Designing a minibinder against a Streptomycetaceae anti-sigma factor antagonist

Target sequence: MVIQGASGYGNGDADGQRFSVSVRPGVETVVVALSGELDHDTAAPLRDALEEAVSSGARRVLADCTGLSFCDSTGLNALLQARLAAEGTGARLELAALQPVVARMFQIAGADEVFRTYESLDEALAQD

Starting binder, 81 residues: SEEEEEAERNPEPINAAERAIFLEIADVYGSRIRELKRKGELTEEVREAVIKEIYEELPKKGVLKKVVYHVAAYARLMMDN

The two are predicted to dock like this:
Amino acid sequence: MVIQGASGYGNGDADGQRFSVSVRPGVETVVVALSGELDHDTAAPLRDALEEAVSSGARRVLADCTGLSFCDSTGLNALLQARLAAEGTGARLELAALQPVVARMFQIAGADEVFRTYESLDEALAQD
Amino acid sequence: SEEEEEAERNPEPINAAERAIFLEIADVYGSRIRELKRKGELTEEVREAVIKEIYEELPKKGVLKKVVYHVAAYARLMMDN
Repeated sequence: MVIQGASGYGNGDADGQRFSVSVRPGVETVVVALSGELDHDTAAPLRDALEEAVSSGARRVLADCTGLSFCDSTGLNALLQARLAAEGTGARLELAALQPVVARMFQIAGADEVFRTYESLDEALAQD
Repeated sequence: SEEEEEAERNPEPINAAERAIFLEIADVYGSRIRELKRKGELTEEVREAVIKEIYEELPKKGVLKKVVYHVAAYARLMMDN
């Protein structure tokens, strides 16, 4: 299932769409692939995708951040709230493949102390 | 400068209040740099001007030097990626 931001219009999404979310369903682990820029204007698709992942019964939600090119403080807060919401249902939210810019901002802001992170999606998937 | 570059590579840790200040400033520069990239206006001269502004203007506003180093390091990564 693919949840897209304001664009949602097919090819050229990387050029015209600031943020999109793609959900790979699974029994235990749902992968939520993030693409683009996560900020105040684009956080709603993330929230919607995470709610969908949790309502599908996922015990582990894995955010694949390979395509996440930017995340400001609003985007970080959306991820933190999503983590709390997942934990409230007994699920956990973990991050994989943070790009250098996002990883550095998270590290400076102390978010690396809060999230379980993996260097790659493959490494994260090998955990379970 | 060489001392600024070294401090950017090995910046001092910052506390929760300083992190909040960092995030506010980083949001401003992140937004500006993204817009410049989108418009194709992130020339070398503009890159240098952004870094110069960070080091000259933030201390005047009372931002601690260690936070300034973190902002500069973040801005360089933004402009390089």

The target was an anti-sigma factor antagonist from Streptomycetaceae, possibly one domain of a larger protein. The site included the helical stretch from S73 to L80, a second stretch from V101 to A109, and the loop residues D39, F70, D72 and G110. It offered nonpolar side chains such as M105 and I108, bordered by charged and polar groups. The starting binder met it mainly with its second helix (R19 to R38) and its fourth (H70 to M78). All structures and binding outcomes here came from a prediction model, and none was measured in an assay.

Each trial made one mutation in the working design, meaning the best design up to that point, and was compared with it. Mutated positions always belong to the binder.

Trial 1 was F22→Q, in the second helix, where the phenylalanine lay against target M105 and I108. Predicted affinity fell sharply. The model could not place the variant on the target with confidence, so there were no new contacts to read. A polar amide was probably a poor occupant of this nonpolar patch, since burying it costs hydrogen bonds to water. The starting binder remained the working design.

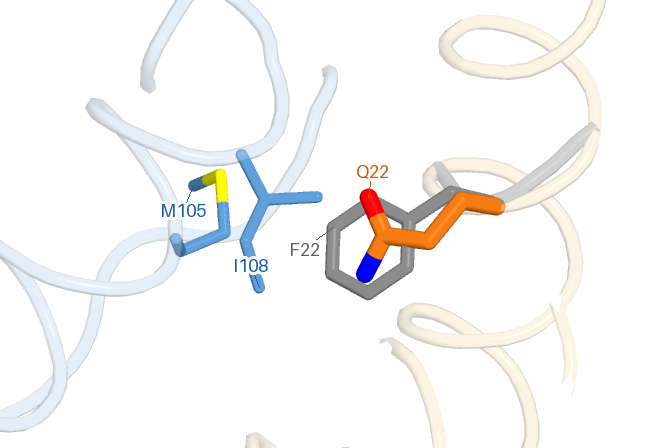
F22→Q is shown with target M105 and I108, with the old side chain in gray, the new one in orange and the target's residues in blue. Throughout, dashed lines are the polar contacts of just the one model drawn; the text goes by what most predictions agree on, which may be fewer bonds.

Trial 2, F22→M, replaced the same ring over target M105 and I108. Predicted binding was improved, and this became the working design. The binder shifted, with M22 resting on target I108 and A109. Hydrogen bonds appeared from binder R19 to the backbone of target G110, from binder H70 to the backbone of target I108, and between the backbone of binder R9 and target R104. Binder R19 lost a salt bridge to target E113, while binder D27 no longer sat close to the like charge of target D72. Methionine is nonpolar but more flexible than phenylalanine, which may have let the whole interface settle differently.

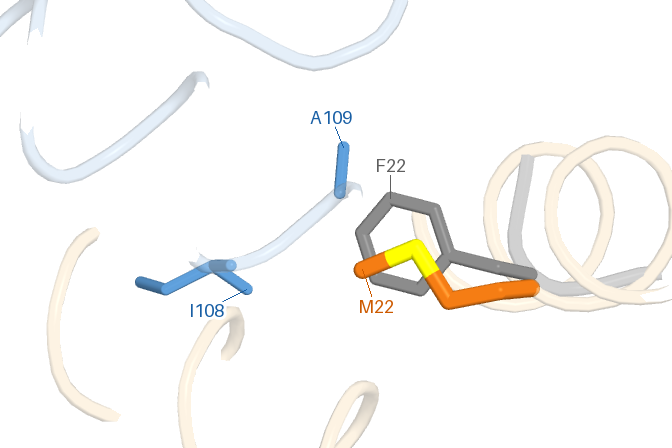
F22→M is shown with target I108 and A109.

Trial 3 made L77→D in the fourth helix. In the shifted pose, this leucine covered target M105 and I108. The variant was far inferior by the score and was dropped. The aspartate touched target V101 and formed a salt bridge with target R104, but the binder moved again, losing the backbone hydrogen bonds of its E8 and R9 to R104 and the bond from its R19 to target G110. An ion pair apparently could not repay the loss of nonpolar cover and the disturbance around it.

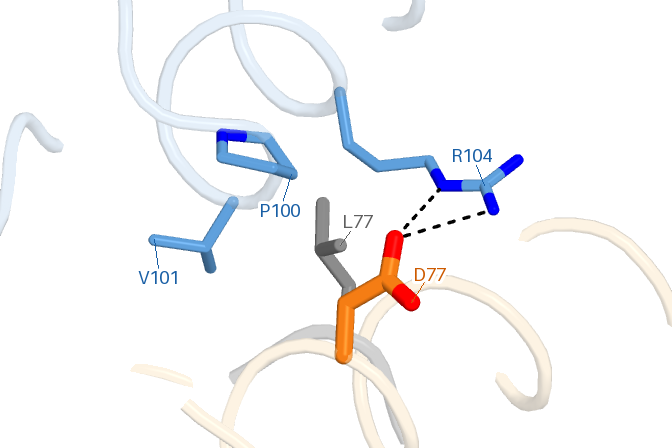
L77→D is shown with target P100, V101 and R104.

Trial 4 was Y74→A, one turn earlier on that helix. The tyrosine leaned on target D72, S73 and M105 and hydrogen-bonded to both the side chain and backbone of S73. The mutation was expected to hurt badly and was not kept. No reliable binding pose emerged. Alanine removes the ring and the hydroxyl together, so Y74 looked like an anchor, although this trial could not separate its packing from its hydrogen bonding.

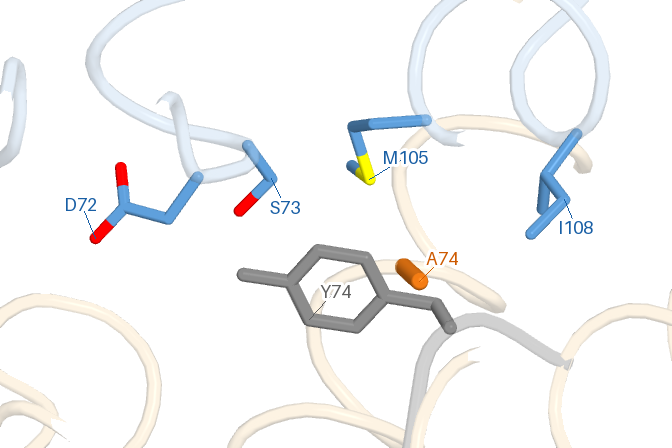
Y74→A is shown with target D72, S73, M105 and I108.

In trial 5, R9→T changed a first-helix residue whose backbone hydrogen-bonded to target R104. Predicted binding was essentially unchanged, and R9 stayed. Threonine made the same bond. Because the contact ran through the main chain, the identity of the side chain probably mattered little.

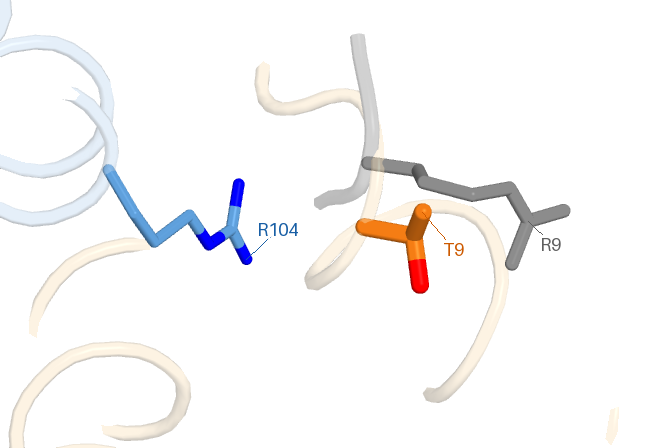
R9→T is shown with target R104.

Trial 6 tested N81→D at the binder's C-terminus, where the asparagine rested on target F70. Predicted affinity fell, so the asparagine was retained. The aspartate only grazed F70, and binder M78 lost contact with target D72. A second negative charge at the chain end may have sat poorly beside an aromatic ring and an acidic loop, though the contacts did not establish this.

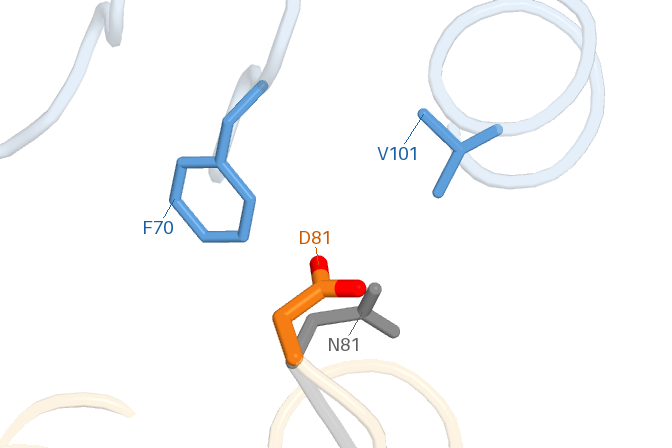
N81→D is shown with target F70 and V101.

Trial 7 was R19→A, in the second helix. The arginine lay along target A109 and hydrogen-bonded to the backbone of target G110. Predicted binding was greatly reduced, and the mutation was discarded. Alanine scarcely reached A109 and made no bond to G110. Binder L23 picked up contact with A109, while binder Y74 lost contact with target D72. Arginine's long chain and hydrogen-bonding tip seemed well matched to the end of this target helix, where backbone carbonyls are typically left without partners.

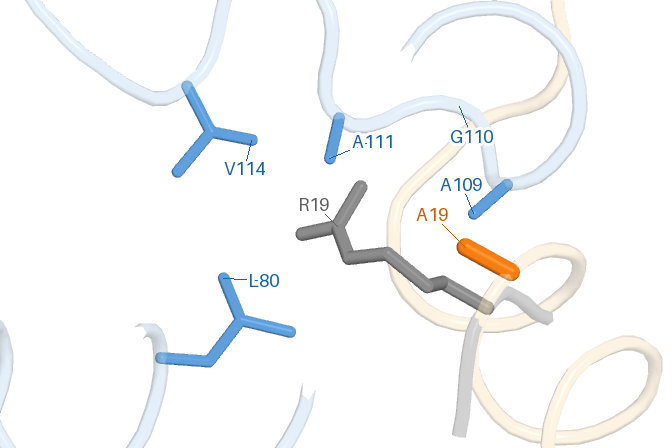
R19→A is shown with target L80, A109, G110, A111 and V114.

Trial 8, R19→Y, put an aromatic side chain in place of that arginine on target A109 and G110. This variant was far inferior by the score and was set aside. The model found no placement it could trust. Size and a hydrogen-bond donor were evidently not enough, perhaps because a rigid, uncharged ring could not follow the arginine's path.

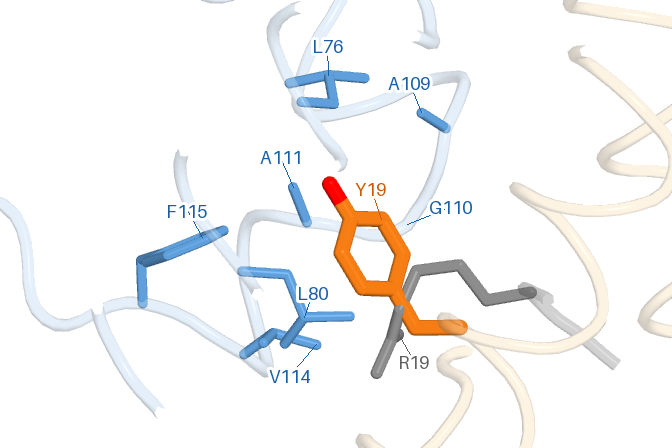
R19→Y is shown with target L76, L80, A109, G110, A111, V114 and F115.

Trial 9 made I14→E in the loop before the second helix, where the isoleucine touched target A109. Predicted affinity dropped steeply, and the working design kept I14. The glutamate held no lasting contact with the target, and the pose changed. Binder L23 moved onto target M105 and I108, and binder R19 bonded to the backbone of I108 instead of G110. Binder E8 and R9 lost their backbone bonds to target R104. The isoleucine may have helped seat the loop in a way that a charged group could not.

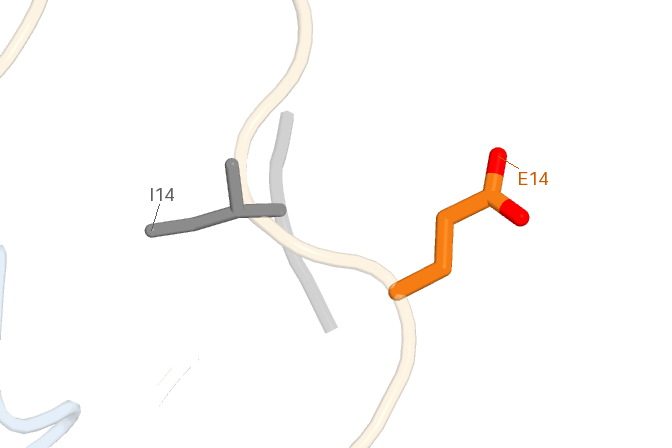
I14→E is shown without target residues, as none lies close enough to be drawn.

Trial 10 was R19→K, exchanging the arginine at target A109 and G110 for another long, basic residue. Predicted binding was much reduced, so R19 stayed. The complex could not be modelled with confidence. Since lysine preserves the charge, this suggested a role for arginine's greater reach or for its flat guanidinium group, which can donate hydrogen bonds in more directions.

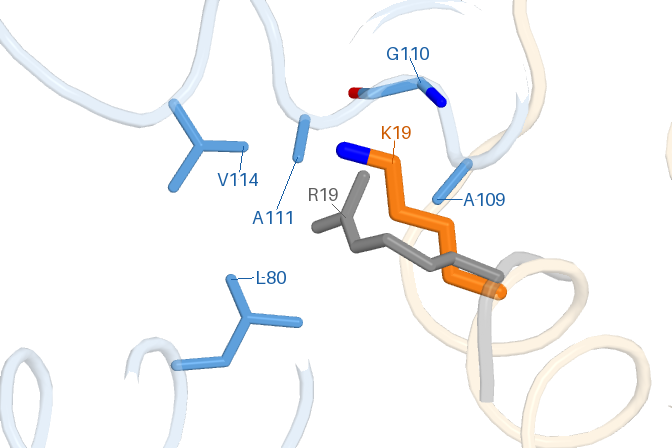
R19→K is shown with target L80, A109, G110, A111 and V114.

Trial 11, N81→L, returned to the terminal asparagine beside target F70. The mutation was expected to hurt considerably and was not adopted. Leucine packed against target F70 and V101, and binder L77 gained contact with target R104, but binder Y74 and M78 both came away from target D72. Both substitutions at position 81 had now loosened M78 from D72, so asparagine may have helped position the end of the fourth helix. The contacts did not explain why the penalty was so large.

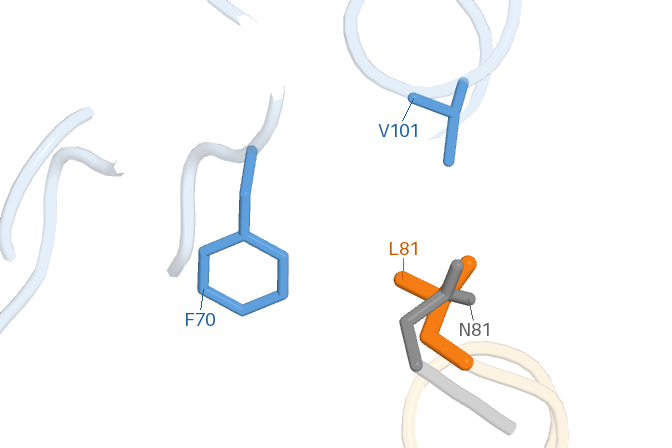
N81→L is shown with target F70 and V101.

Trial 12 was H70→R, in the fourth helix, where the histidine hydrogen-bonded to the backbone of target I108. The variant was superior by the score and became the working design, now carrying M22 and R70. The arginine bonded to the backbones of both target Q107 and I108 and also lay against I108. The backbone bond of binder R9 switched from target R104 to Q107. A longer side chain with several donors probably served the carbonyls at this helix end better, while its aliphatic stem added packing.

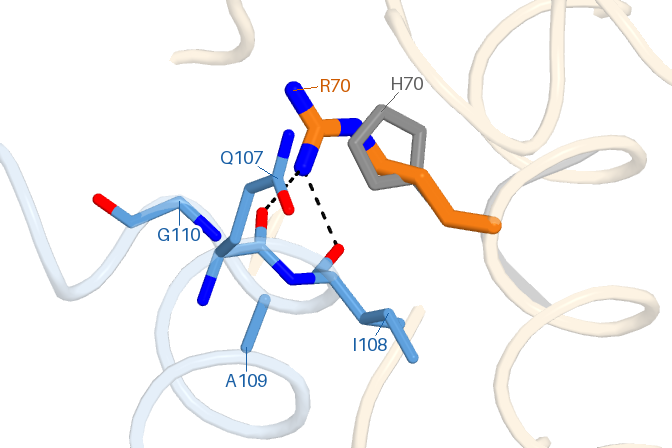
H70→R is shown with target Q107, I108, A109 and G110.

Trial 13 made P11→L at a loop position that had no consistent contact with the target. Predicted affinity held about level, and the proline was kept. Leucine reached target I108 and binder R19 gained a bond to the backbone of target A109, but binder R9 lost its bond to target Q107. The gains and the loss may have cancelled, or all may have been minor.

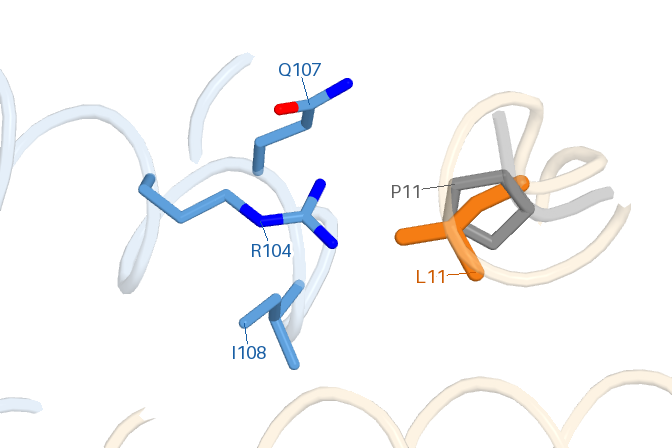
P11→L is shown with target R104, Q107 and I108.

In trial 14, R34→N replaced a second-helix arginine that formed a salt bridge with target D72. Predicted binding was about the same, leaving the working design as it was. The asparagine made no persistent contact with the target. The salt bridge therefore seemed to contribute little, as is common for ion pairs at the wet edge of an interface.

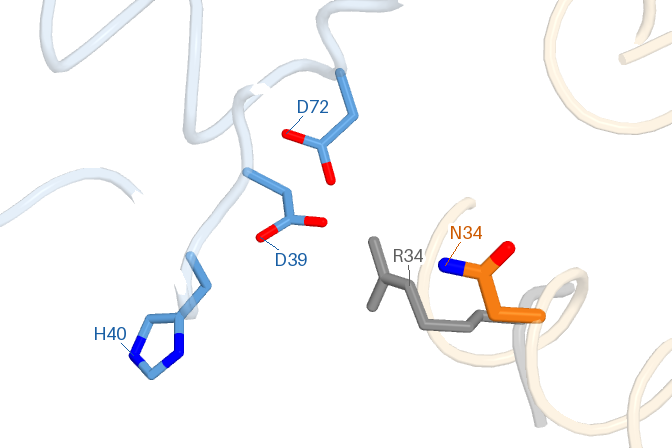
R34→N is shown with target D39, H40 and D72.

Trial 15 applied R19→K to the design containing R70, in which R19 still lay on target A109 and bonded to the G110 backbone. Predicted affinity fell, though less steeply than in trial 10, and the arginine stayed. This time lysine could be modelled, touching G110 and bonding to its backbone, but it no longer packed against A109. Binder L77 gained contact with target V101, while binder D27 lost a hydrogen bond to target T74 and binder R70 lost its packing on target I108. The stronger predicted interface may have cushioned the change, but keeping the charge and the G110 bond did not reproduce what arginine provided.

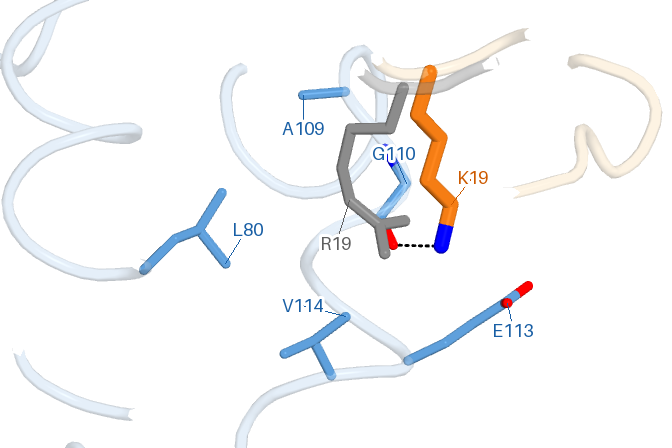
R19→K is shown with target L80, A109, G110, E113 and V114.

Trial 16 was I14→L, at a loop residue that by then only brushed target A109. Predicted binding was effectively unchanged, and I14 was retained. Leucine made the same faint contact. Set beside the glutamate result, this suggested that nonpolar character mattered here more than exact shape.

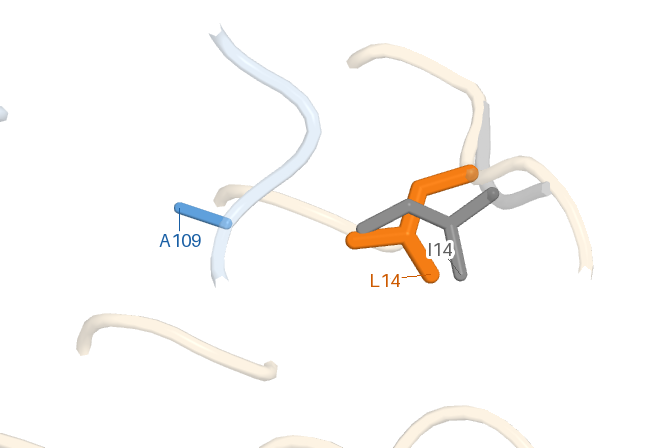
I14→L is shown with target A109.

Trial 17, D27→N, changed the second-helix aspartate that hydrogen-bonded to target T74. The variant was comparable by the score and was not carried forward. Asparagine rested against T74 without the hydrogen bond, and binder R19 gained a bond to the backbone of target A109. Neither the charge nor the bond at position 27 appeared essential.

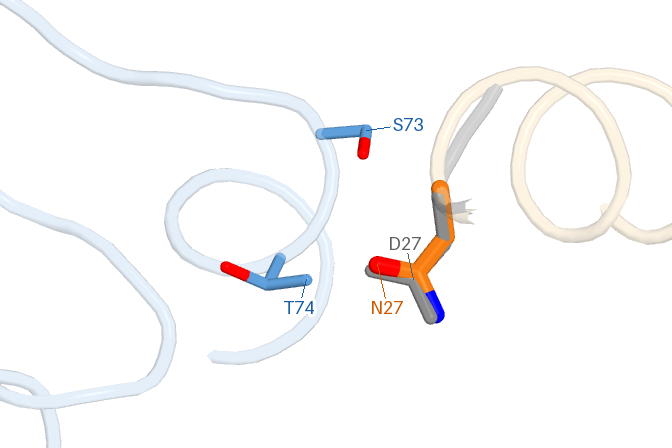
D27→N is shown with target S73 and T74.

The best design overall was that of trial 12, carrying F22→M/H70→R. It was far superior to the starting binder by the score, and its interface was predicted with confidence.

Final binder: SEEEEEAERNPEPINAAERAIMLEIADVYGSRIRELKRKGELTEEVREAVIKEIYEELPKKGVLKKVVYRVAAYARLMMDN

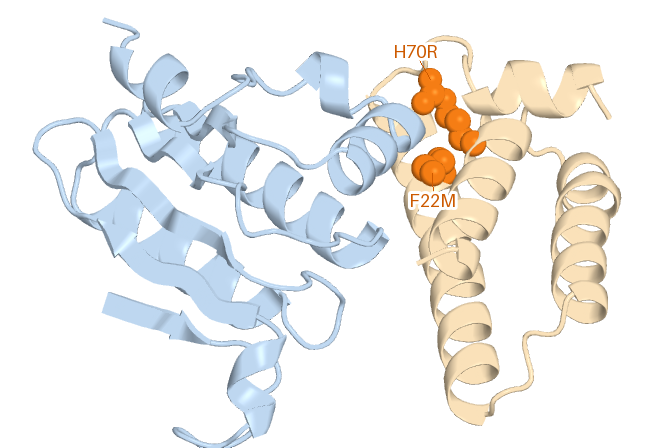
The whole final complex is shown with the target in pale blue, the binder in pale orange and the side chains that differ from the start as orange spheres.

For this target, the predictions favored nonpolar cover over M105, I108 and A109, supplied by flexible methionine at binder position 22 and leucine at 77. They favored tyrosine at 74, reaching target S73, and arginines at 19 and 70, bonding to the target backbone at G110 and at Q107 and I108. Position 14 suited isoleucine or leucine, and position 81 did best as asparagine. The substitutions tried at 9, 11, 27 and 34 made little predicted difference. The predictions argued against polar or acidic residues at the nonpolar positions 14, 22 and 77, against trimming Y74, and against replacing R19, even with lysine. They also gave no reason to value a new salt bridge or extra packing when it came at the cost of the contacts already holding the pose.